Q: What surface does this minibinder cover on its target, a cupin type-2 domain-containing protein from Agromyces?

Target: MADATHTVIATDLAALLDALPIEPGAVRSTRIHKGPGASVVRLSMDAGTVMKEHLAQAPLLVSVLDGRVALEVGGERIDLRSGGVIHIGARVPHAVEAINPSHLLLTVGERTPTAPDAAR

Starting binder: QATEEDYREAFETHAELYEASEKSEPRTGIVDVKGHRFRVTALFVRDKNGEIKPYLLSAEELQ

Co-folded model of the target and the binder:
């Protein structure tokens, strides 16, 4: 019987990095977990590549597994390196530039069933 | 061989990553699904109620 209480997404850093190597000139992604409450997406970015300003309907954590990125959010430019983590709230615009070849782990919350736009 | 479900997964991953742009410009990314690589292009459009909806323009498998 399948174990319904947990899922091992990755056992170590090497497995995460090897799953999505840096490709010259590219931003690549793969979803490595899709479940209730959160998705987990791996992102690899060659140096100089940019994810232009965007937002998500769900909050997310951006974790730098290896490398260095500049994150533009809230009028700030934030430099994150290996081990750095930032929380970005739902519907907050942000952009990411890879300063060095970089591997990121994105933990994306789900849209809540309580209608996020009901903040009035 | 890439399946219809693999194409859907690639679109969903791309949409989750690039969801919501005020600029209504196409966004293209490379998404890996089960050893298959896809170039996905989608447009994200804000409707009059402020909801942002992804619109798949193309998804093609790379070699």
């Amino acid at each position: 019987m399948a174990d319904a209480t947990h899922t091992v997404i990755a056992t170590d850093l090497a497995a995460l990095l090897d799953a999505l190597p840096i490709e010259p000139g590219a931003v690549r992604s793969t979803r490595i977990h899709k479940g209730p409450g959160a998705s987990v997406v791996r992102l690899s970015m060659d140096a100089g590549t940019v994810m232009k300003e965007h937002l998500a309907q769900a909050p997310l954590l951006v974790s730098v597994l290896d490398g260095r990125v500049a994150l533009e959010v809230g009028g700030e430019r934030i430099d994150l390196r290996s081990g750095g983590v930032i929380h970005i709230g739902a519907r907050v615009p942000h952009a990411v530039e890879a300063i060095n070849p970089s591997h990121l782990l994105l933990t994306v919350g789900e849209r809540t069933p309580t209608a996020p736009d009901a903040a009035r | 061989q890439a399946t219809e479900e693999d194409y859907r997964e690639a679109f969903e991953t791309h949409a989750e990553l690039y969801e919501a742009s005020e600029k209504s410009e196409p966004r293209t990314g490379i998404v890996d699904v089960k050893g298959h690589r896809f170039r996905v292009t989608a447009l994200f459009v804000r409707d009059k109620n402020g909801e942002i909806k992804p619109y798949l323009l193309s998804a093609e498998e790379l070699q």

A: It covers several strands and their neighbouring loops. The binder's first helix lays glutamates against target Arg31 and Lys34, and hydrophobic side chains against Val41 and Met51. The following loop meets target Leu55, while the binder's first strand pairs with the backbone of target Ser29. All structures and effects here are predicted, and none comes from measurement.

Q: What does aspartate in place of binder Glu9 do?

A: Glu9, on the helix, forms a salt bridge with target Arg31. The mutant scores below the starting design, which remains the running best. The shorter aspartate keeps the bridge, so the contacts do not explain the drop.

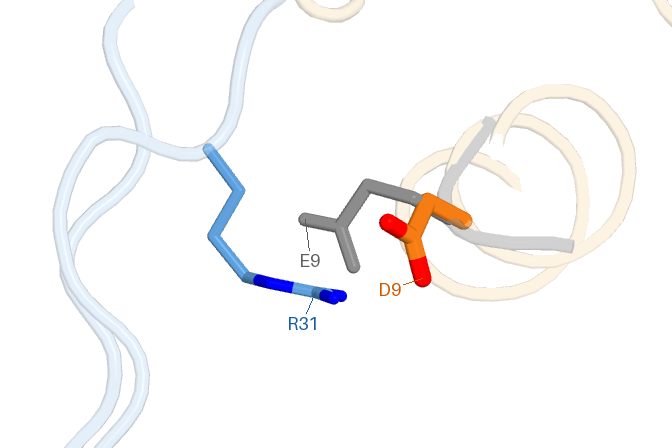
Aspartate (orange) in place of binder Glu9 (gray), beside target Arg31 (blue). Only one of the repeated predictions is pictured each time, with dashes for its possible hydrogen bonds; the discussion ignores those that don't recur across predictions.

Q: What about arginine in place of Glu9, with alanine in place of Leu17?

A: Glu9 pairs with target Arg31, and Leu17, farther along the helix, rests on target Val41. This mutant scores far below the running best. No reliable binding arrangement emerges. Charge repulsion and lost hydrophobic bulk are both plausible causes, but they cannot be separated.

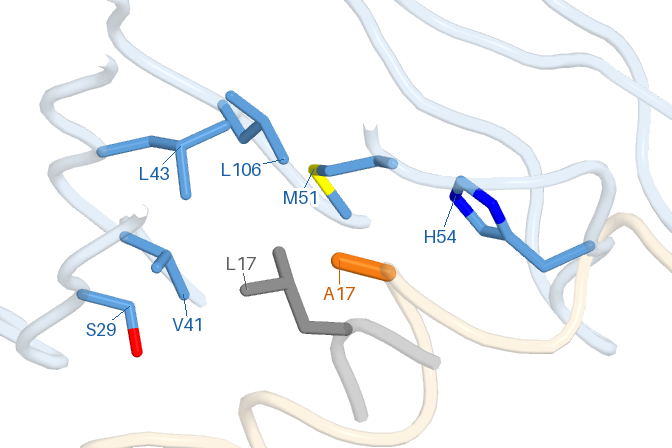
Alanine in place of binder Leu17, overlaid on the earlier pose near target Val41, Leu43 and Leu106.

Q: And aspartate in place of Glu9, threonine in place of Glu12 and leucine in place of Ile52?

A: Both helix glutamates pair with target Arg31, and Glu12 also with Lys34. Ile52, on the binder's third strand, grazes target Leu55 and Gln57. The trio scores far below the running best. Its placement is uncertain; disturbing two acidic partners of Arg31 at once may be responsible.

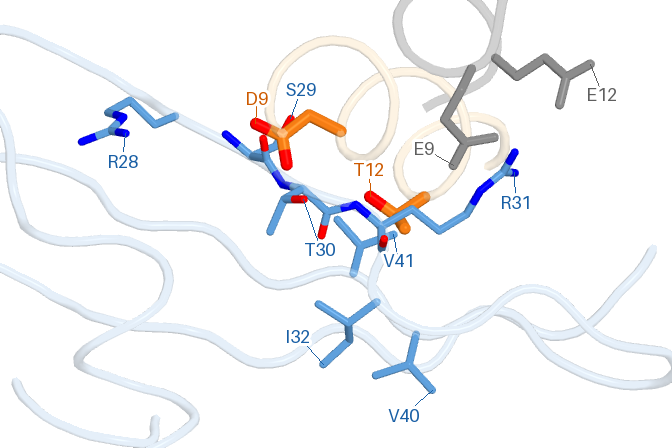
Threonine in place of binder Glu12 and aspartate in place of Glu9, overlaid on the earlier pose near target Arg31.

Q: How does the binder fare with phenylalanine in place of Leu17 and tyrosine in place of Glu19?

A: Leu17 touches target Val41, while Glu19, in the loop, lies against target Gln57 and shares a backbone hydrogen bond with Leu55. The mutant scores above the running best, and both substitutions carry forward. Phe17 reaches target Val41, His54 and Leu106, Tyr19 meets His54, and binder Tyr18 takes over the Leu55 bond while leaving Met51. The rings probably bury more surface, though neither earns the credit alone.

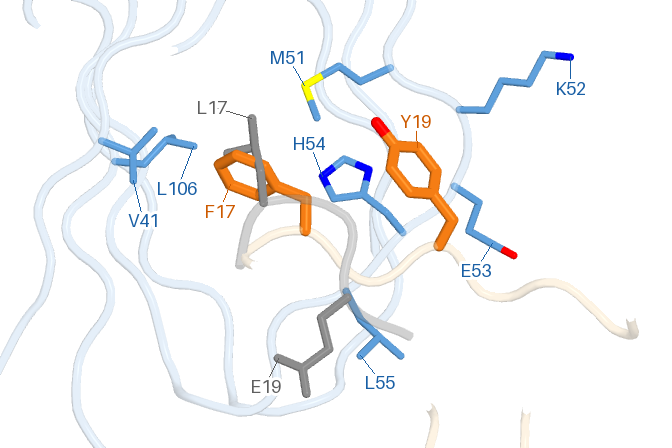
Phenylalanine in place of binder Leu17 and tyrosine in place of Glu19, with target Val41, His54 and Leu106.

Q: What follows from isoleucine in place of Thr13 and proline in place of Ala20?

A: Thr13, on the helix, sits against target Thr30 and Arg31; Ala20, in the loop, brushes target Glu53 and His54. The pair scores about level with the running best and is not kept. The binder shifts, Ile13 touches only Arg31, and binder Glu12 loses both salt bridges. New contacts with target Met51 and Leu55 may compensate.

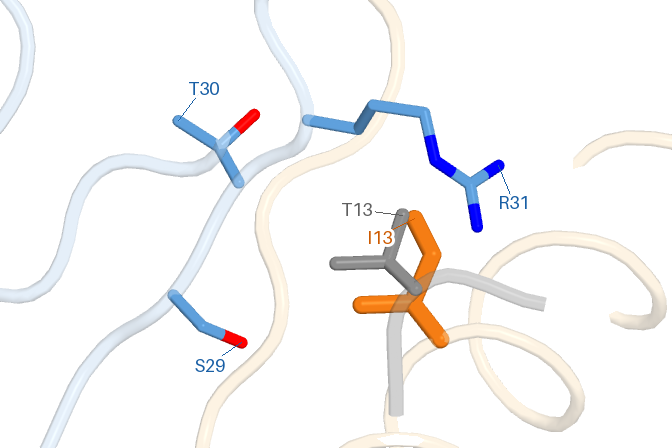
Isoleucine in place of binder Thr13, with target Ser29, Thr30 and Arg31.

Q: And isoleucine in place of Thr13 alone?

A: Thr13 again starts against target Thr30 and Arg31. By itself, the substitution scores below the running best. Ile13 gives up Thr30, and binder Glu16 loses its salt bridge to Arg31, which may account for the cost in this setting.

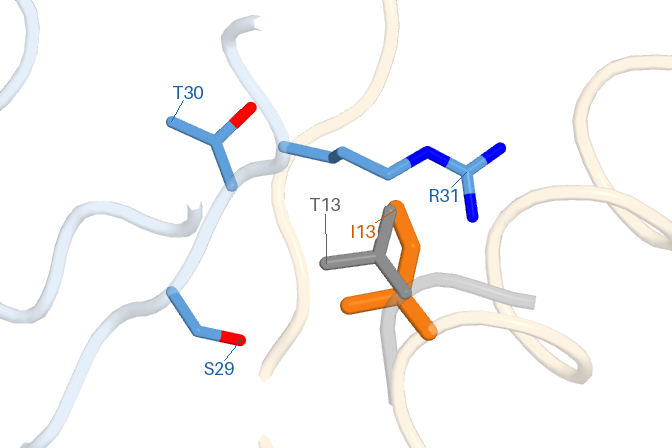
Isoleucine in place of binder Thr13, beside target Thr30 and Arg31.

Q: What about glutamine in place of Glu12 and valine in place of Ile52?

A: Glu12 bridges to target Arg31 and Lys34, and Ile52 just reaches target Gln57. The mutant scores roughly the same as the running best, which stays. Gln12 hydrogen-bonds to both basic residues, while Val52 rests on Gln57 and bonds through its backbone to target Arg111. Neutral hydrogen bonds may suffice at position 12, although the valine could mask a loss.

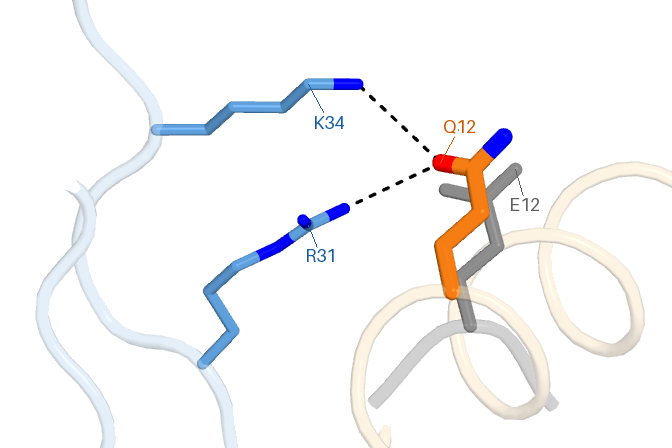
Glutamine in place of binder Glu12, with target Arg31 and Lys34.

Q: Suppose the binder has glutamine in place of Tyr18, asparagine in place of Tyr19 and isoleucine in place of Ala20?

A: Tyr18, at the helix's end, packs against and hydrogen-bonds with target Leu55 and Gln57. Tyr19 leans on target His54, and Ala20 skims Glu53 and His54. This combination scores far below the running best. It has no dependable pose, perhaps because two rings are gone or because isoleucine crowds the loop.

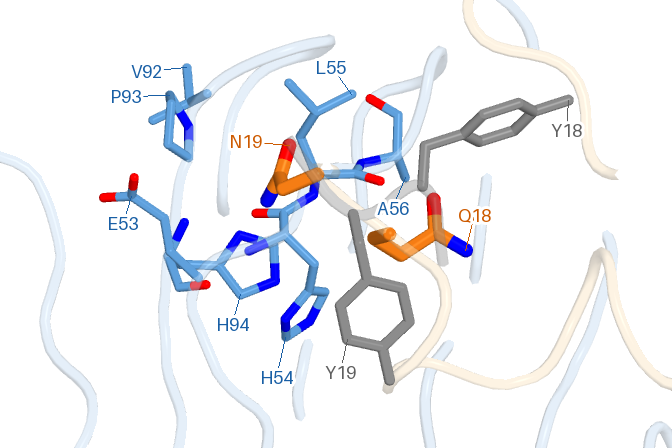
Glutamine in place of binder Tyr18 and asparagine in place of Tyr19, overlaid on the earlier pose near target His54 and Leu55.

Q: What does phenylalanine in place of Glu16 do?

A: Glu16, on the helix, makes a salt bridge with target Arg31. The mutant scores on a par with the running best and is set aside. The ring lies across target Arg31, Ser39, Val41 and Val108, so added packing seems to offset the missing charge pair.

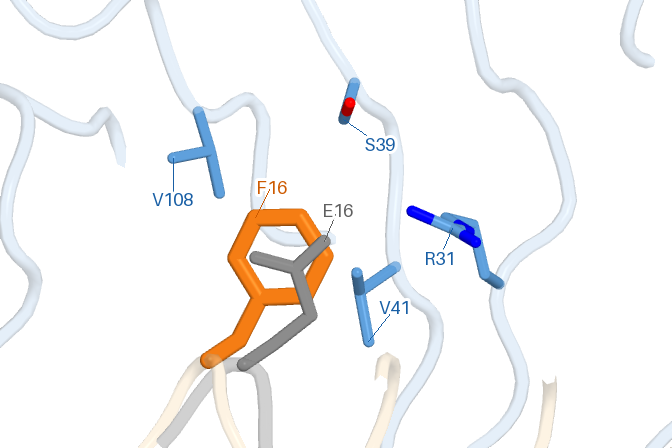
Phenylalanine in place of binder Glu16, with target Arg31, Ser39, Val41 and Val108.

Q: And proline in place of Glu16, with serine in place of Ala20?

A: Glu16 pairs with target Arg31, while Ala20 lightly meets target Glu53 and His54. Together the substitutions score below the running best. Pro16 only grazes target Leu55 and Ala56, and Ser20 finds no lasting partner. Proline probably strains the helix while offering little to replace the bridge, though serine may contribute.

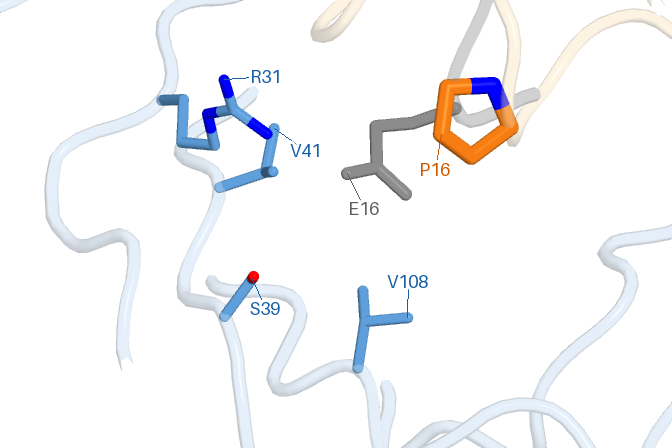
Proline in place of binder Glu16, with target Arg31, Ser39 and Val41.

Q: How about isoleucine in place of Thr13 with arginine in place of Tyr19?

A: Thr13 contacts target Thr30 and Arg31, and Tyr19 contacts His54. This mutant scores about even with the running best, so neither substitution stays. Ile13 keeps Arg31, and Arg19 lies along target Leu55 and Gln57, taking over the Leu55 backbone bond from binder Tyr18. Binder Phe17 loses target His54 and Leu106, so gains and losses may cancel.

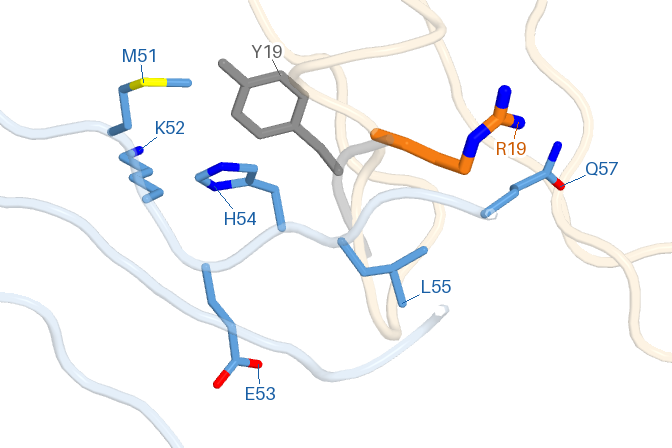
Arginine in place of binder Tyr19, with target His54, Leu55 and Gln57.

Q: What happens with only proline in place of Ala20?

A: Ala20 makes glancing contact with target Glu53 and His54. The mutant scores above the running best and replaces it. Pro20 itself hardly touches the target, but binder Glu16, Phe17 and Tyr18 gain target Val41, Ser29 and Met51 respectively, while some contacts with His54, Leu55 and Gln57 go. Proline restricts the backbone, and here it may steady the loop in a useful shape.

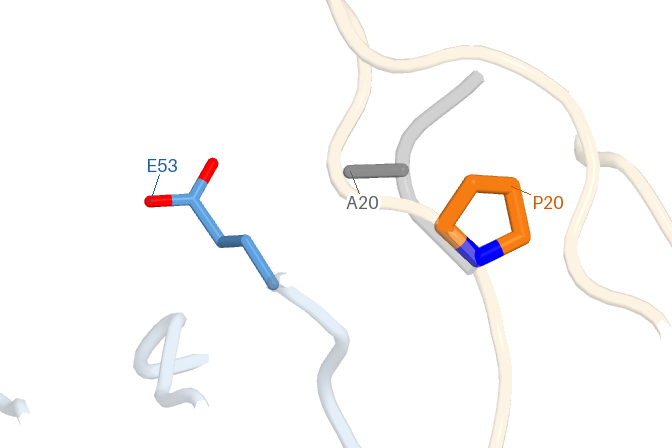
Proline in place of binder Ala20, beside target Glu53.

Q: In this background, what does aspartate in place of Glu9 do?

A: Glu9 still pairs with target Arg31. The substitution scores below the running best. The bridge survives, but binder Glu16 leaves target Val41 and binder Glu51 loses a hydrogen bond to target Thr114. Holding the bridge with a shorter side chain may tug the binder out of position.

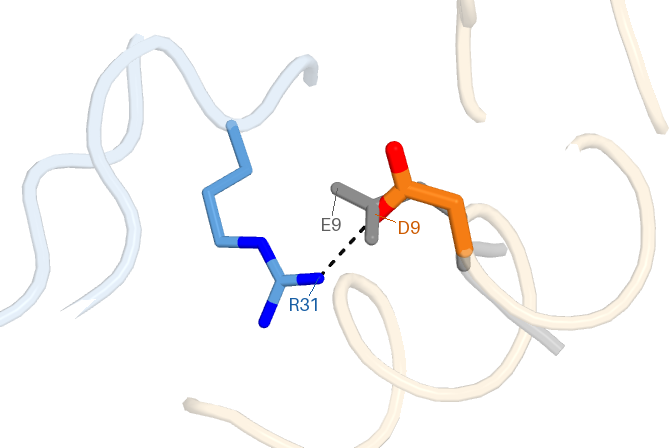
Aspartate in place of binder Glu9, with target Arg31.

Q: What about aspartate in place of Glu9, isoleucine in place of Thr13 and leucine in place of Phe17?

A: Glu9 pairs with target Arg31, Thr13 touches Thr30 and Arg31, and Phe17 spans Ser29, Val41, Leu43, Met51 and Leu106. The mutant scores above the running best, and all three substitutions carry forward. Asp9 has no stable contact, Ile13 rests on target Arg31, and Leu17 settles against Leu43 and Met51. Binder Glu12 loses its salt bridges, but binder Ile30 adds a backbone bond to target Val27. Since Asp9 and Ile13 each hurt alone, the combination may work by reseating the binder and extending the strand pairing.

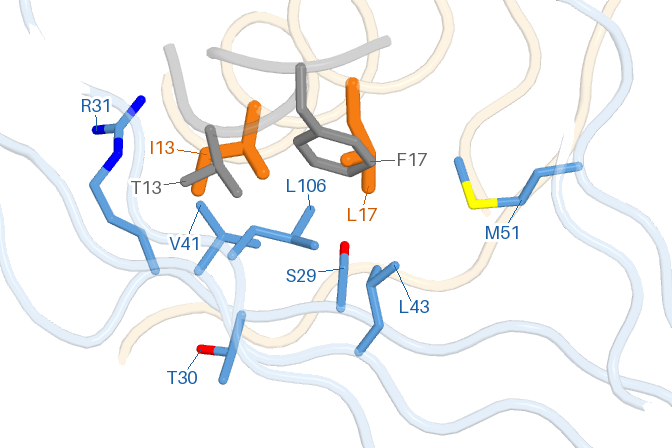
Leucine in place of binder Phe17 and isoleucine in place of Thr13, with target Arg31, Leu43 and Met51.

Q: And methionine in place of Leu17, with alanine in place of Gly29?

A: Leu17 sits against target Leu43 and Met51; Gly29, on the binder's first strand, brushes target Val27. The pair scores far below the running best. Met17 contacts target Val41 and Leu106 instead, and Ala29 still only brushes Val27. Methionine may fit poorly, or the added methyl may disturb the strand; the contacts do not settle which.

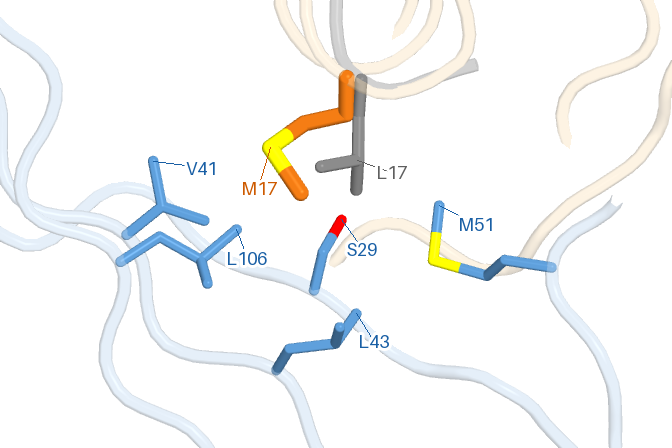
Methionine in place of binder Leu17, with target Val41, Leu43, Met51 and Leu106.

Q: What comes of alanine in place of Ile13 and aspartate in place of Ser21?

A: Ile13 leans on target Arg31, while Ser21, in the loop, hydrogen-bonds to target Glu53 and touches Pro93. This mutant scores far below the running best. Ala13 makes no steady contact, and Asp21 meets target Leu55 and Pro93 without the Glu53 bond. Binder Leu17 loses target Leu43, and the Val27 backbone bond disappears. Lost packing and repulsion between Asp21 and Glu53 could each contribute.

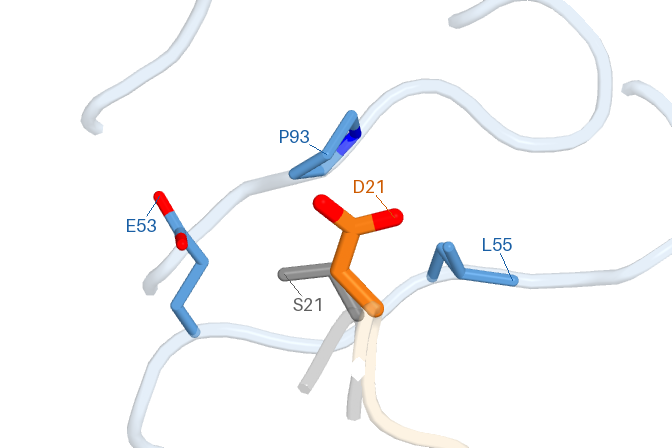
Aspartate in place of binder Ser21, with target Glu53, Leu55 and Pro93.

Q: Which design is best overall?

A: It has aspartate in place of Glu9, isoleucine in place of Thr13, tyrosine in place of Glu19 and proline in place of Ala20. It scores far above the start, with a confidently predicted interface.

Final binder: QATEEDYRDAFEIHAELYYPSEKSEPRTGIVDVKGHRFRVTALFVRDKNGEIKPYLLSAEELQ

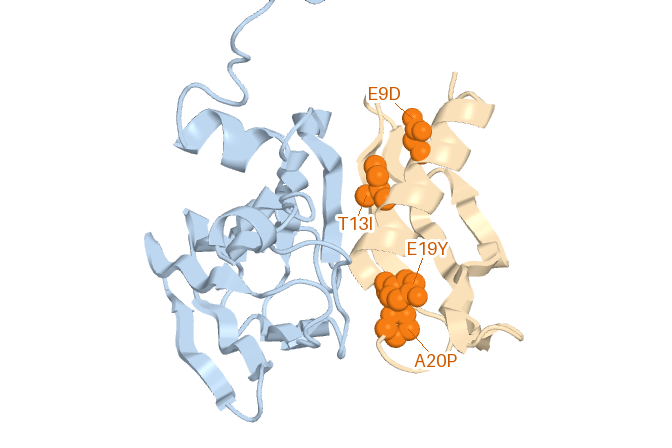
The final complex, with the target pale blue, the binder pale orange and side chains that differ from the start as orange spheres.

Q: What does this target want from a binder?

A: The predictions favor a strand whose Ile30 and Asp32 pair with the target backbone at Val27 and Ser29, with binder Asp32 and Arg37 bridging to target Arg28 and Glu23 respectively. No mutant varies those three positions.

On the helix, they favor Ile13 against target Arg31, though only with its companion substitutions, and glutamate or phenylalanine at 16. Position 17 suits leucine or phenylalanine, depending on its neighbours, facing the hydrophobic patch around target Leu43 and Met51. Binder Tyr18 and Tyr19 cover target Met51 and Leu55, followed by proline at 20 and a small hydrogen-bonding residue at 21 for target Glu53.

They disfavor Asp9 or Ile13 introduced alone. On the weaker evidence of combined substitutions, they also disfavor arginine at 9, proline at 16, alanine at 13 or 17, methionine at 17 with alanine at 29, losing both tyrosines, and an acid at 21.